Editing an antibody Fv against a BrnT family toxin

The starting design was an antibody Fv that sat across strands, loops and helices of a bacterial BrnT family toxin, with both chains making contact.

Target sequence: MDDGSFQWDGDKAARNVAVHGITFETARSVFRDPFALEWTDTREAYGEERYVILGMVENRLLYVVYTLRGEAIRIISARGAEPQERRRYHDDNA

Starting design: VH: QVQLVQSGAEVKKPGASVKVSCKASGYTFTNYFIHWVRQAPGQGLEWMGYIDPEDGNTKYNEKFRGKATMTSDTSASTAYMELSSLRSDDTAVYYCARSLTPYRGFAYWGQGTTVTVSS VL: DIVMTQSPSTLSASVGDRVTITCKASQDVSFRLAWYQQKPGKAPKLLISDIKKLQSGVPSRFSGSGSGTEFTLTISSLQPDDFATYFCQQSLRLPSTFGQGTKLEIK

Every structure and outcome here reflects a computer model's reading of the interface, and none was measured. H: and L: mark the heavy and light chains, each numbered sequentially; unprefixed residues belong to the target.

H:Phe33, H:Asp52 and H:Glu54 surrounded target Arg32, while CDR-H3 reached from the Asp33–Ala36 loop to Glu71. The light chain covered the Glu38–Thr40 strand and Tyr51, forming salt bridges to Glu38, Glu49 and Asp92.

The first design carried H:Asn31Gly + H:Tyr103Phe. The asparagine had grazed Ser5 and Arg32, and the tyrosine had rested on Pro34 and hydrogen-bonded to the Asp33–Ala36 backbone. The pair was predicted to strengthen binding, making this the working design. Glycine still brushed Arg32, while phenylalanine lay against Asp33, Pro34 and Ala36. The hydroxyl seemed dispensable, though neither edit could be credited separately.

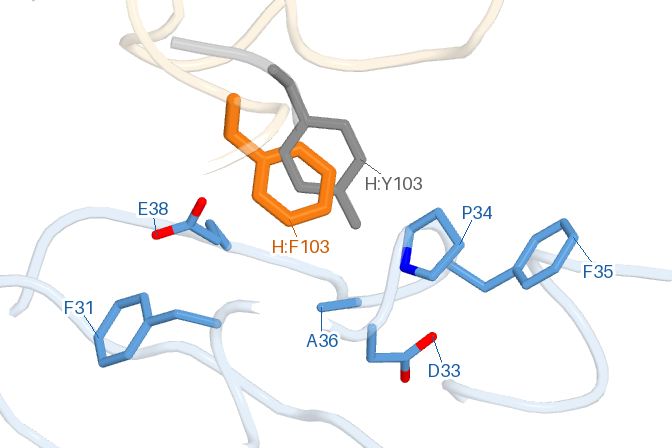
H:Tyr103Phe beside Asp33–Ala36, with the old side chain gray, the new one orange and target residues blue. Here and below, any dashes link polar atoms that lie close in one sampled model; only those that persist from model to model count as bonds in the text.

Next came H:Thr101Phe + H:Phe103Trp, replacing a threonine that touched target Phe31 and the ring against the Pro34 loop. This design was predicted to bind much more weakly. It could not be placed reliably on the target, so crowding by two larger side chains was only a guess.

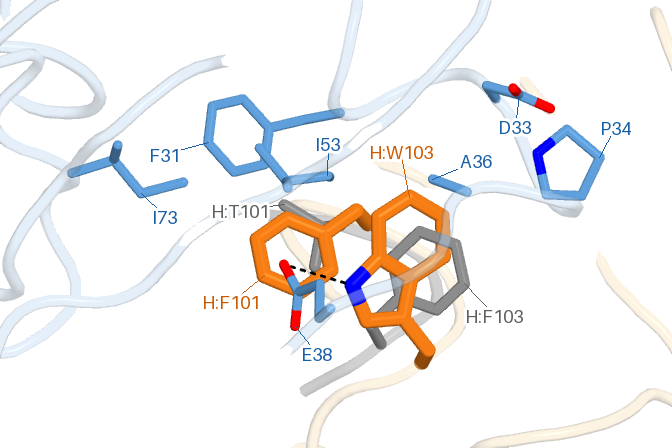
H:Thr101Phe + H:Phe103Trp with target Phe31, Pro34 and Ile73.

H:Phe103Lys + L:Ser96Thr changed the same ring and a CDR-L3 serine without lasting target contact. Predicted to bind far more tightly, this became the working design. Lysine touched Pro34 and hydrogen-bonded to the backbone of Pro34 and Ala36; threonine made no steady contact. Bonds from L:Arg32 to Tyr66 and L:Arg93 to Asp92, absent in the previous working design, also formed. A flexible amine plausibly suited the loop's carbonyls, although the threonine might have helped indirectly.

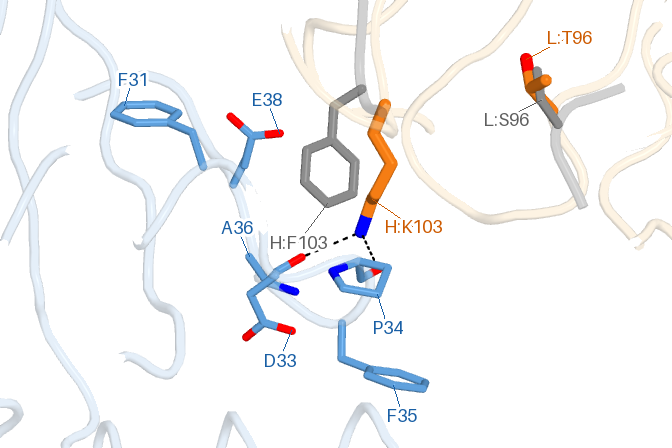
H:Phe103Lys + L:Ser96Thr with target Pro34, Ala36 and Glu38.

H:Tyr32Lys replaced a CDR-H1 tyrosine that hydrogen-bonded to Ser5. The edit was predicted to weaken binding and was dropped. Lysine kept that bond, but H:Leu100 lost its contacts with Phe6 and Glu71, suggesting that the ring had helped position CDR-H3.

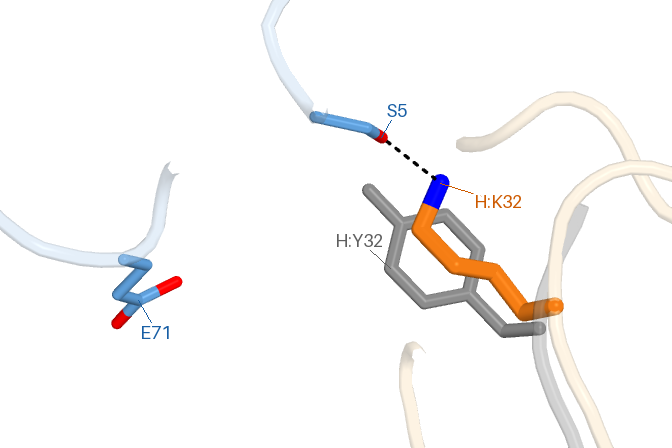
H:Tyr32Lys near target Ser5 and Glu71.

In L:Ser30Leu + L:Arg93Gly, the CDR-L1 serine had skimmed Glu38–Thr40 and the CDR-L3 arginine had paired with Asp92. Together the edits were predicted to weaken binding greatly. Leucine leaned on Trp39, but glycine gave up the salt bridge, and H:Leu100 and H:Arg104 lost contacts with Glu71. Either edit could have been responsible.

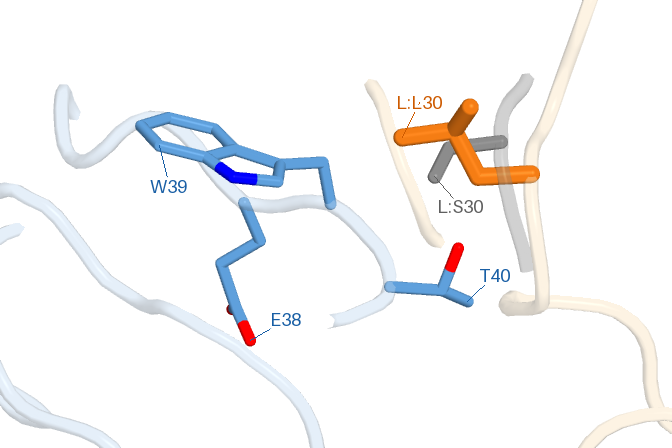
L:Ser30Leu beside target Glu38, Trp39 and Thr40.

H:Pro102Leu + L:Ser30Leu combined that serine edit with one at a CDR-H3 proline seated against Arg32 and Pro34. The result was predicted to bind much more weakly than the working design. H:Leu102 retained only Pro34, L:Leu30 just grazed Glu38, H:Lys103 lost its bond to Pro34, and H:Leu100 let go of Glu71. Removing proline's rigidity may have unsettled the loop.

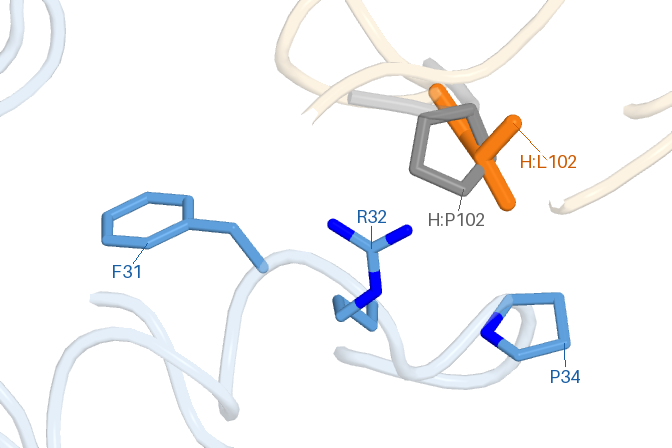
H:Pro102Leu with target Phe31, Arg32 and Pro34.

H:Phe33Leu + L:Lys53Val altered the ring against target Arg32 and a CDR-L2 lysine that lay along Tyr51 and Leu68. These edits were predicted to weaken binding sharply. Leucine still met Arg32, but valine held neither of the lysine's partners, probably because it was too short. Losing an aromatic face beside arginine could also have mattered.

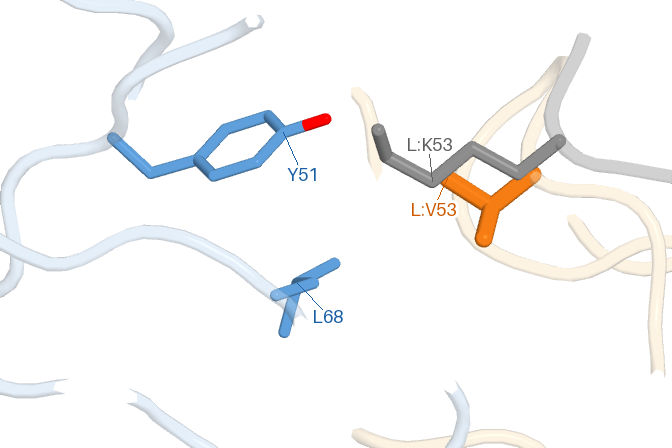
L:Lys53Val near target Tyr51 and Leu68.

H:Arg98Ile + L:Ser30Ile replaced the CDR-H3 salt-bridge partner of Glu71 and the serine beside Glu38–Thr40. The design was predicted to bind far more weakly, and its position was too uncertain to read contacts from. Isoleucine could not supply the charge pairing, which was one possible cause.

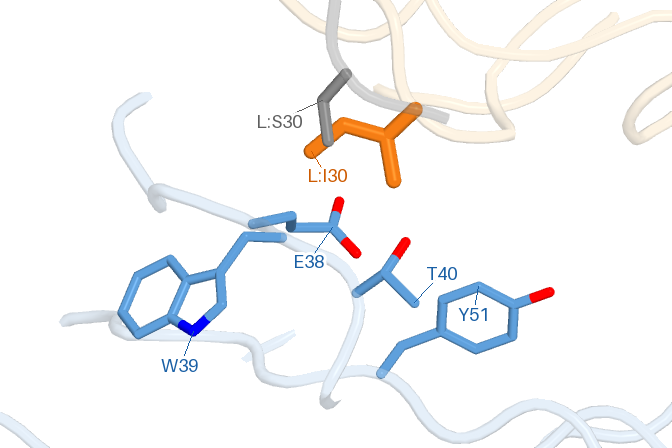
L:Ser30Ile with target Glu38–Thr40 and Tyr51.

L:Ser30Tyr changed only that serine at the strand's edge. It was predicted to weaken binding. The ring merely brushed Glu38, while H:Leu100 lost Glu71 and L:Arg32 lost its bond to Tyr66. The added bulk may have shifted how the Fv sat.

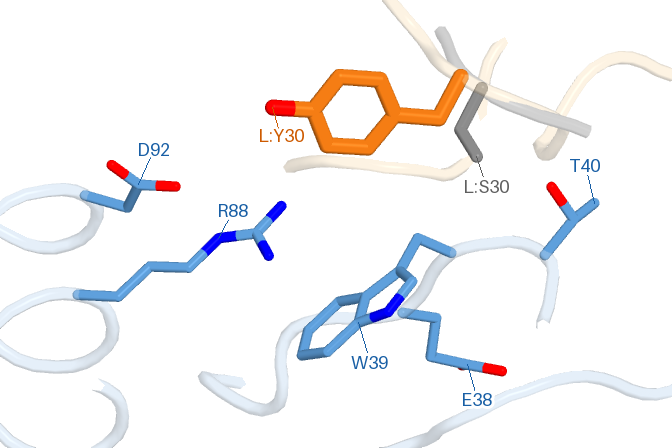
L:Ser30Tyr with target Glu38–Thr40, Arg88 and Asp92.

L:Ser30Leu was then tried alone at the same lightly touching position. This design was predicted to bind much more weakly. Leucine made only glancing contact with Glu38, and both H:Leu100 and H:Arg104 lost bonds to Glu71. This edit could therefore have explained both earlier losses that included it, leaving its partners' effects unresolved. A small polar residue seemed preferred, though the contacts did not explain why leucine fared worse than tyrosine.

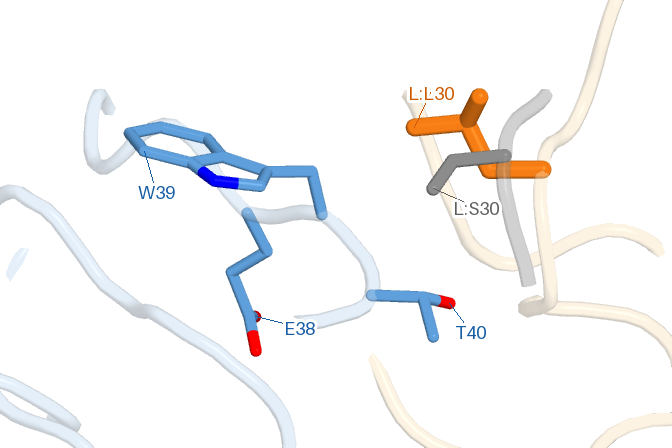
L:Ser30Leu alongside the target's Glu38–Thr40 strand.

H:Lys103Met exchanged the lysine bonded to the Pro34 and Ala36 backbone for an uncharged chain of similar length. The swap was predicted to weaken binding. Methionine only skimmed Pro34 and Glu38, and neighboring CDR-H3 residues lost contacts with Glu71. This suggested that lysine's amine mattered, beyond its length and flexibility.

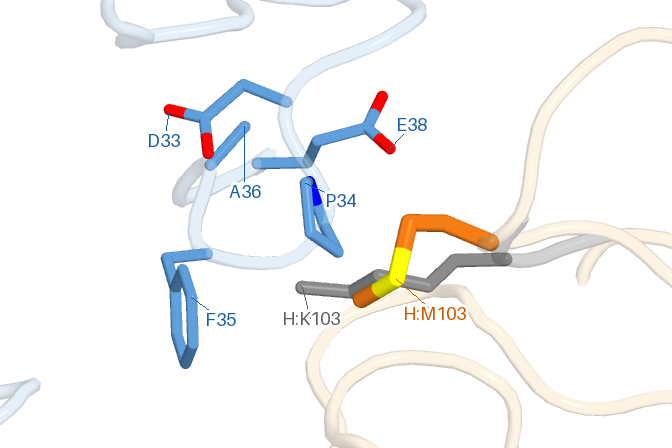
H:Lys103Met beside target Asp33–Ala36 and Glu38.

H:Pro102Tyr replaced the proline against Arg32 and Pro34, and was predicted to weaken binding greatly. No dependable arrangement of the complex emerged. The loop may have needed proline's compactness or its backbone constraint.

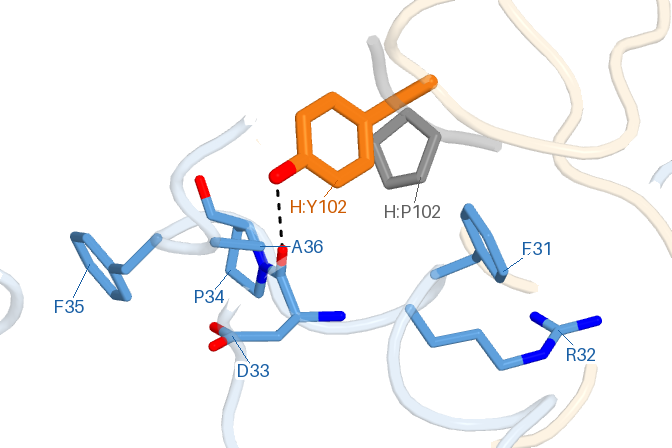
H:Pro102Tyr with target Phe31 through Ala36.

H:Ser99Lys + L:Leu92Arg changed a CDR-H3 serine that brushed Glu71 and a CDR-L3 leucine that just reached Glu38. This design was predicted to bind far more weakly. Its placement was uncertain, so no contacts could explain the result. Although both edits put positive charge near a glutamate, the longer side chains may not have had room.

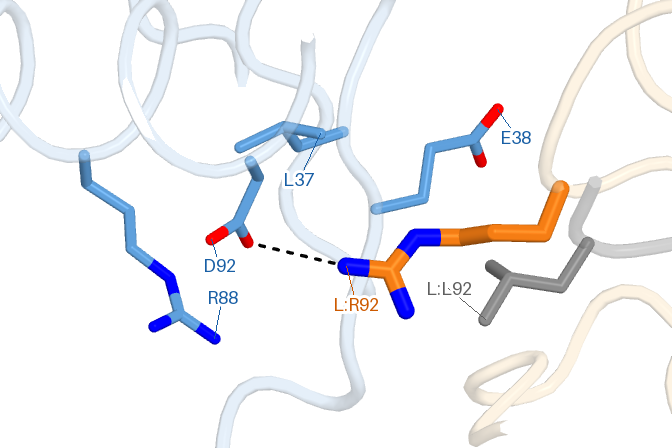
L:Leu92Arg with target Leu37, Glu38, Arg88 and Asp92.

L:Arg32Leu replaced a CDR-L1 arginine that formed a salt bridge with Glu38 and a hydrogen bond with Tyr66. The design was predicted to bind more tightly and became the working design. Leucine settled against Glu38, H:Lys103 gained packing with Ala36 and Glu38, and L:Ser30 bonded to the Glu38 backbone. Hydrogen bonds to Glu71 and the Asp92 salt bridge were lost. Burying charged groups costs them their water, so a salt bridge need not be a net gain; here, leucine may have allowed a closer fit.

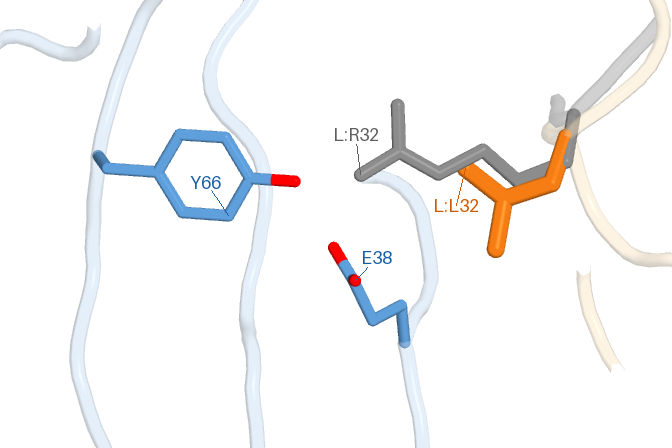
L:Arg32Leu beside target Glu38 and Tyr66.

H:Tyr32Ser + H:Glu54Tyr replaced a tyrosine that by now only skimmed Gly4, Ser5 and Glu71, and a CDR-H2 glutamate salt-bridged to target Arg32. The edits were predicted to weaken binding and were not kept. Serine made no lasting contact, and the new tyrosine rested against Arg32 without pairing with its charge. H:Tyr108 gained a hydrogen bond to Glu71, but H:Arg98 and H:Leu100 lost their hold on it. Either the missing charge or the missing CDR-H1 ring could have been the cause.

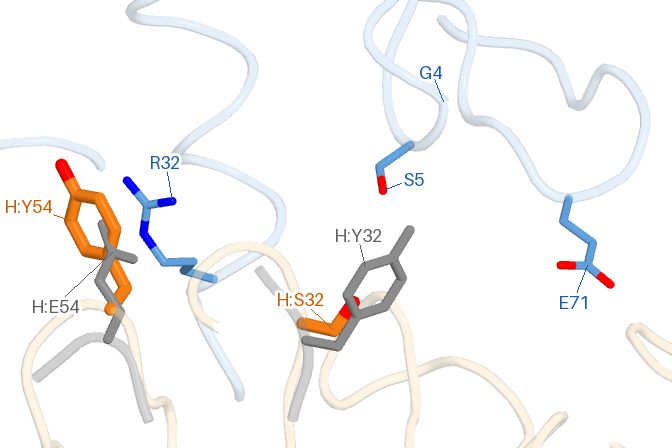
H:Tyr32Ser + H:Glu54Tyr with target Gly4, Ser5, Arg32 and Glu71.

The best design overall carried H:Asn31Gly + H:Tyr103Lys + L:Arg32Leu + L:Ser96Thr and was predicted to bind far more tightly than the starting design, with a confidently modelled interface.

Final design: VH: QVQLVQSGAEVKKPGASVKVSCKASGYTFTGYFIHWVRQAPGQGLEWMGYIDPEDGNTKYNEKFRGKATMTSDTSASTAYMELSSLRSDDTAVYYCARSLTPKRGFAYWGQGTTVTVSS VL: DIVMTQSPSTLSASVGDRVTITCKASQDVSFLLAWYQQKPGKAPKLLISDIKKLQSGVPSRFSGSGSGTEFTLTISSLQPDDFATYFCQQSLRLPTTFGQGTKLEIK

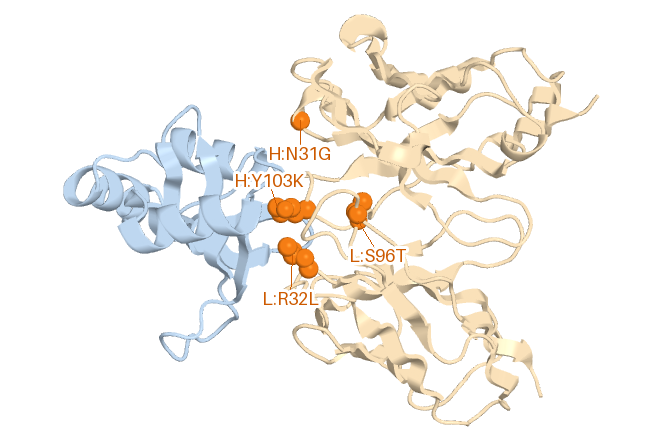
The whole final complex, with the target pale blue, the binder pale orange and side chains that differ from the start as orange spheres.

Against this target, the predictions favored lysine at H:103, where its amine could reach the Pro34 and Ala36 backbone, and leucine over arginine at L:32 beside Glu38. Along that strand they preferred a small serine at L:30, next to the ring of L:Phe31 on Trp39 and Tyr51. They also favored keeping H:Pro102 against Arg32 and Pro34, and the ring of H:Tyr32 despite its light contact.

The rest of the modelled interface relied on residues never edited alone. Target Arg32 was held by the aromatic H:Phe33 and the acidic H:Asp52 and H:Glu54, while Glu71 and Glu49 paired with the basic H:Arg98 and L:Lys52. The nonpolar H:Leu100 covered Phe6 and Ile73, H:Thr101 met Phe31, and the long L:Lys53 reached Tyr51 and Leu68. The predictions argued against bulk at L:30, larger rings at H:101–103, and adding positive charge merely because a glutamate lay nearby.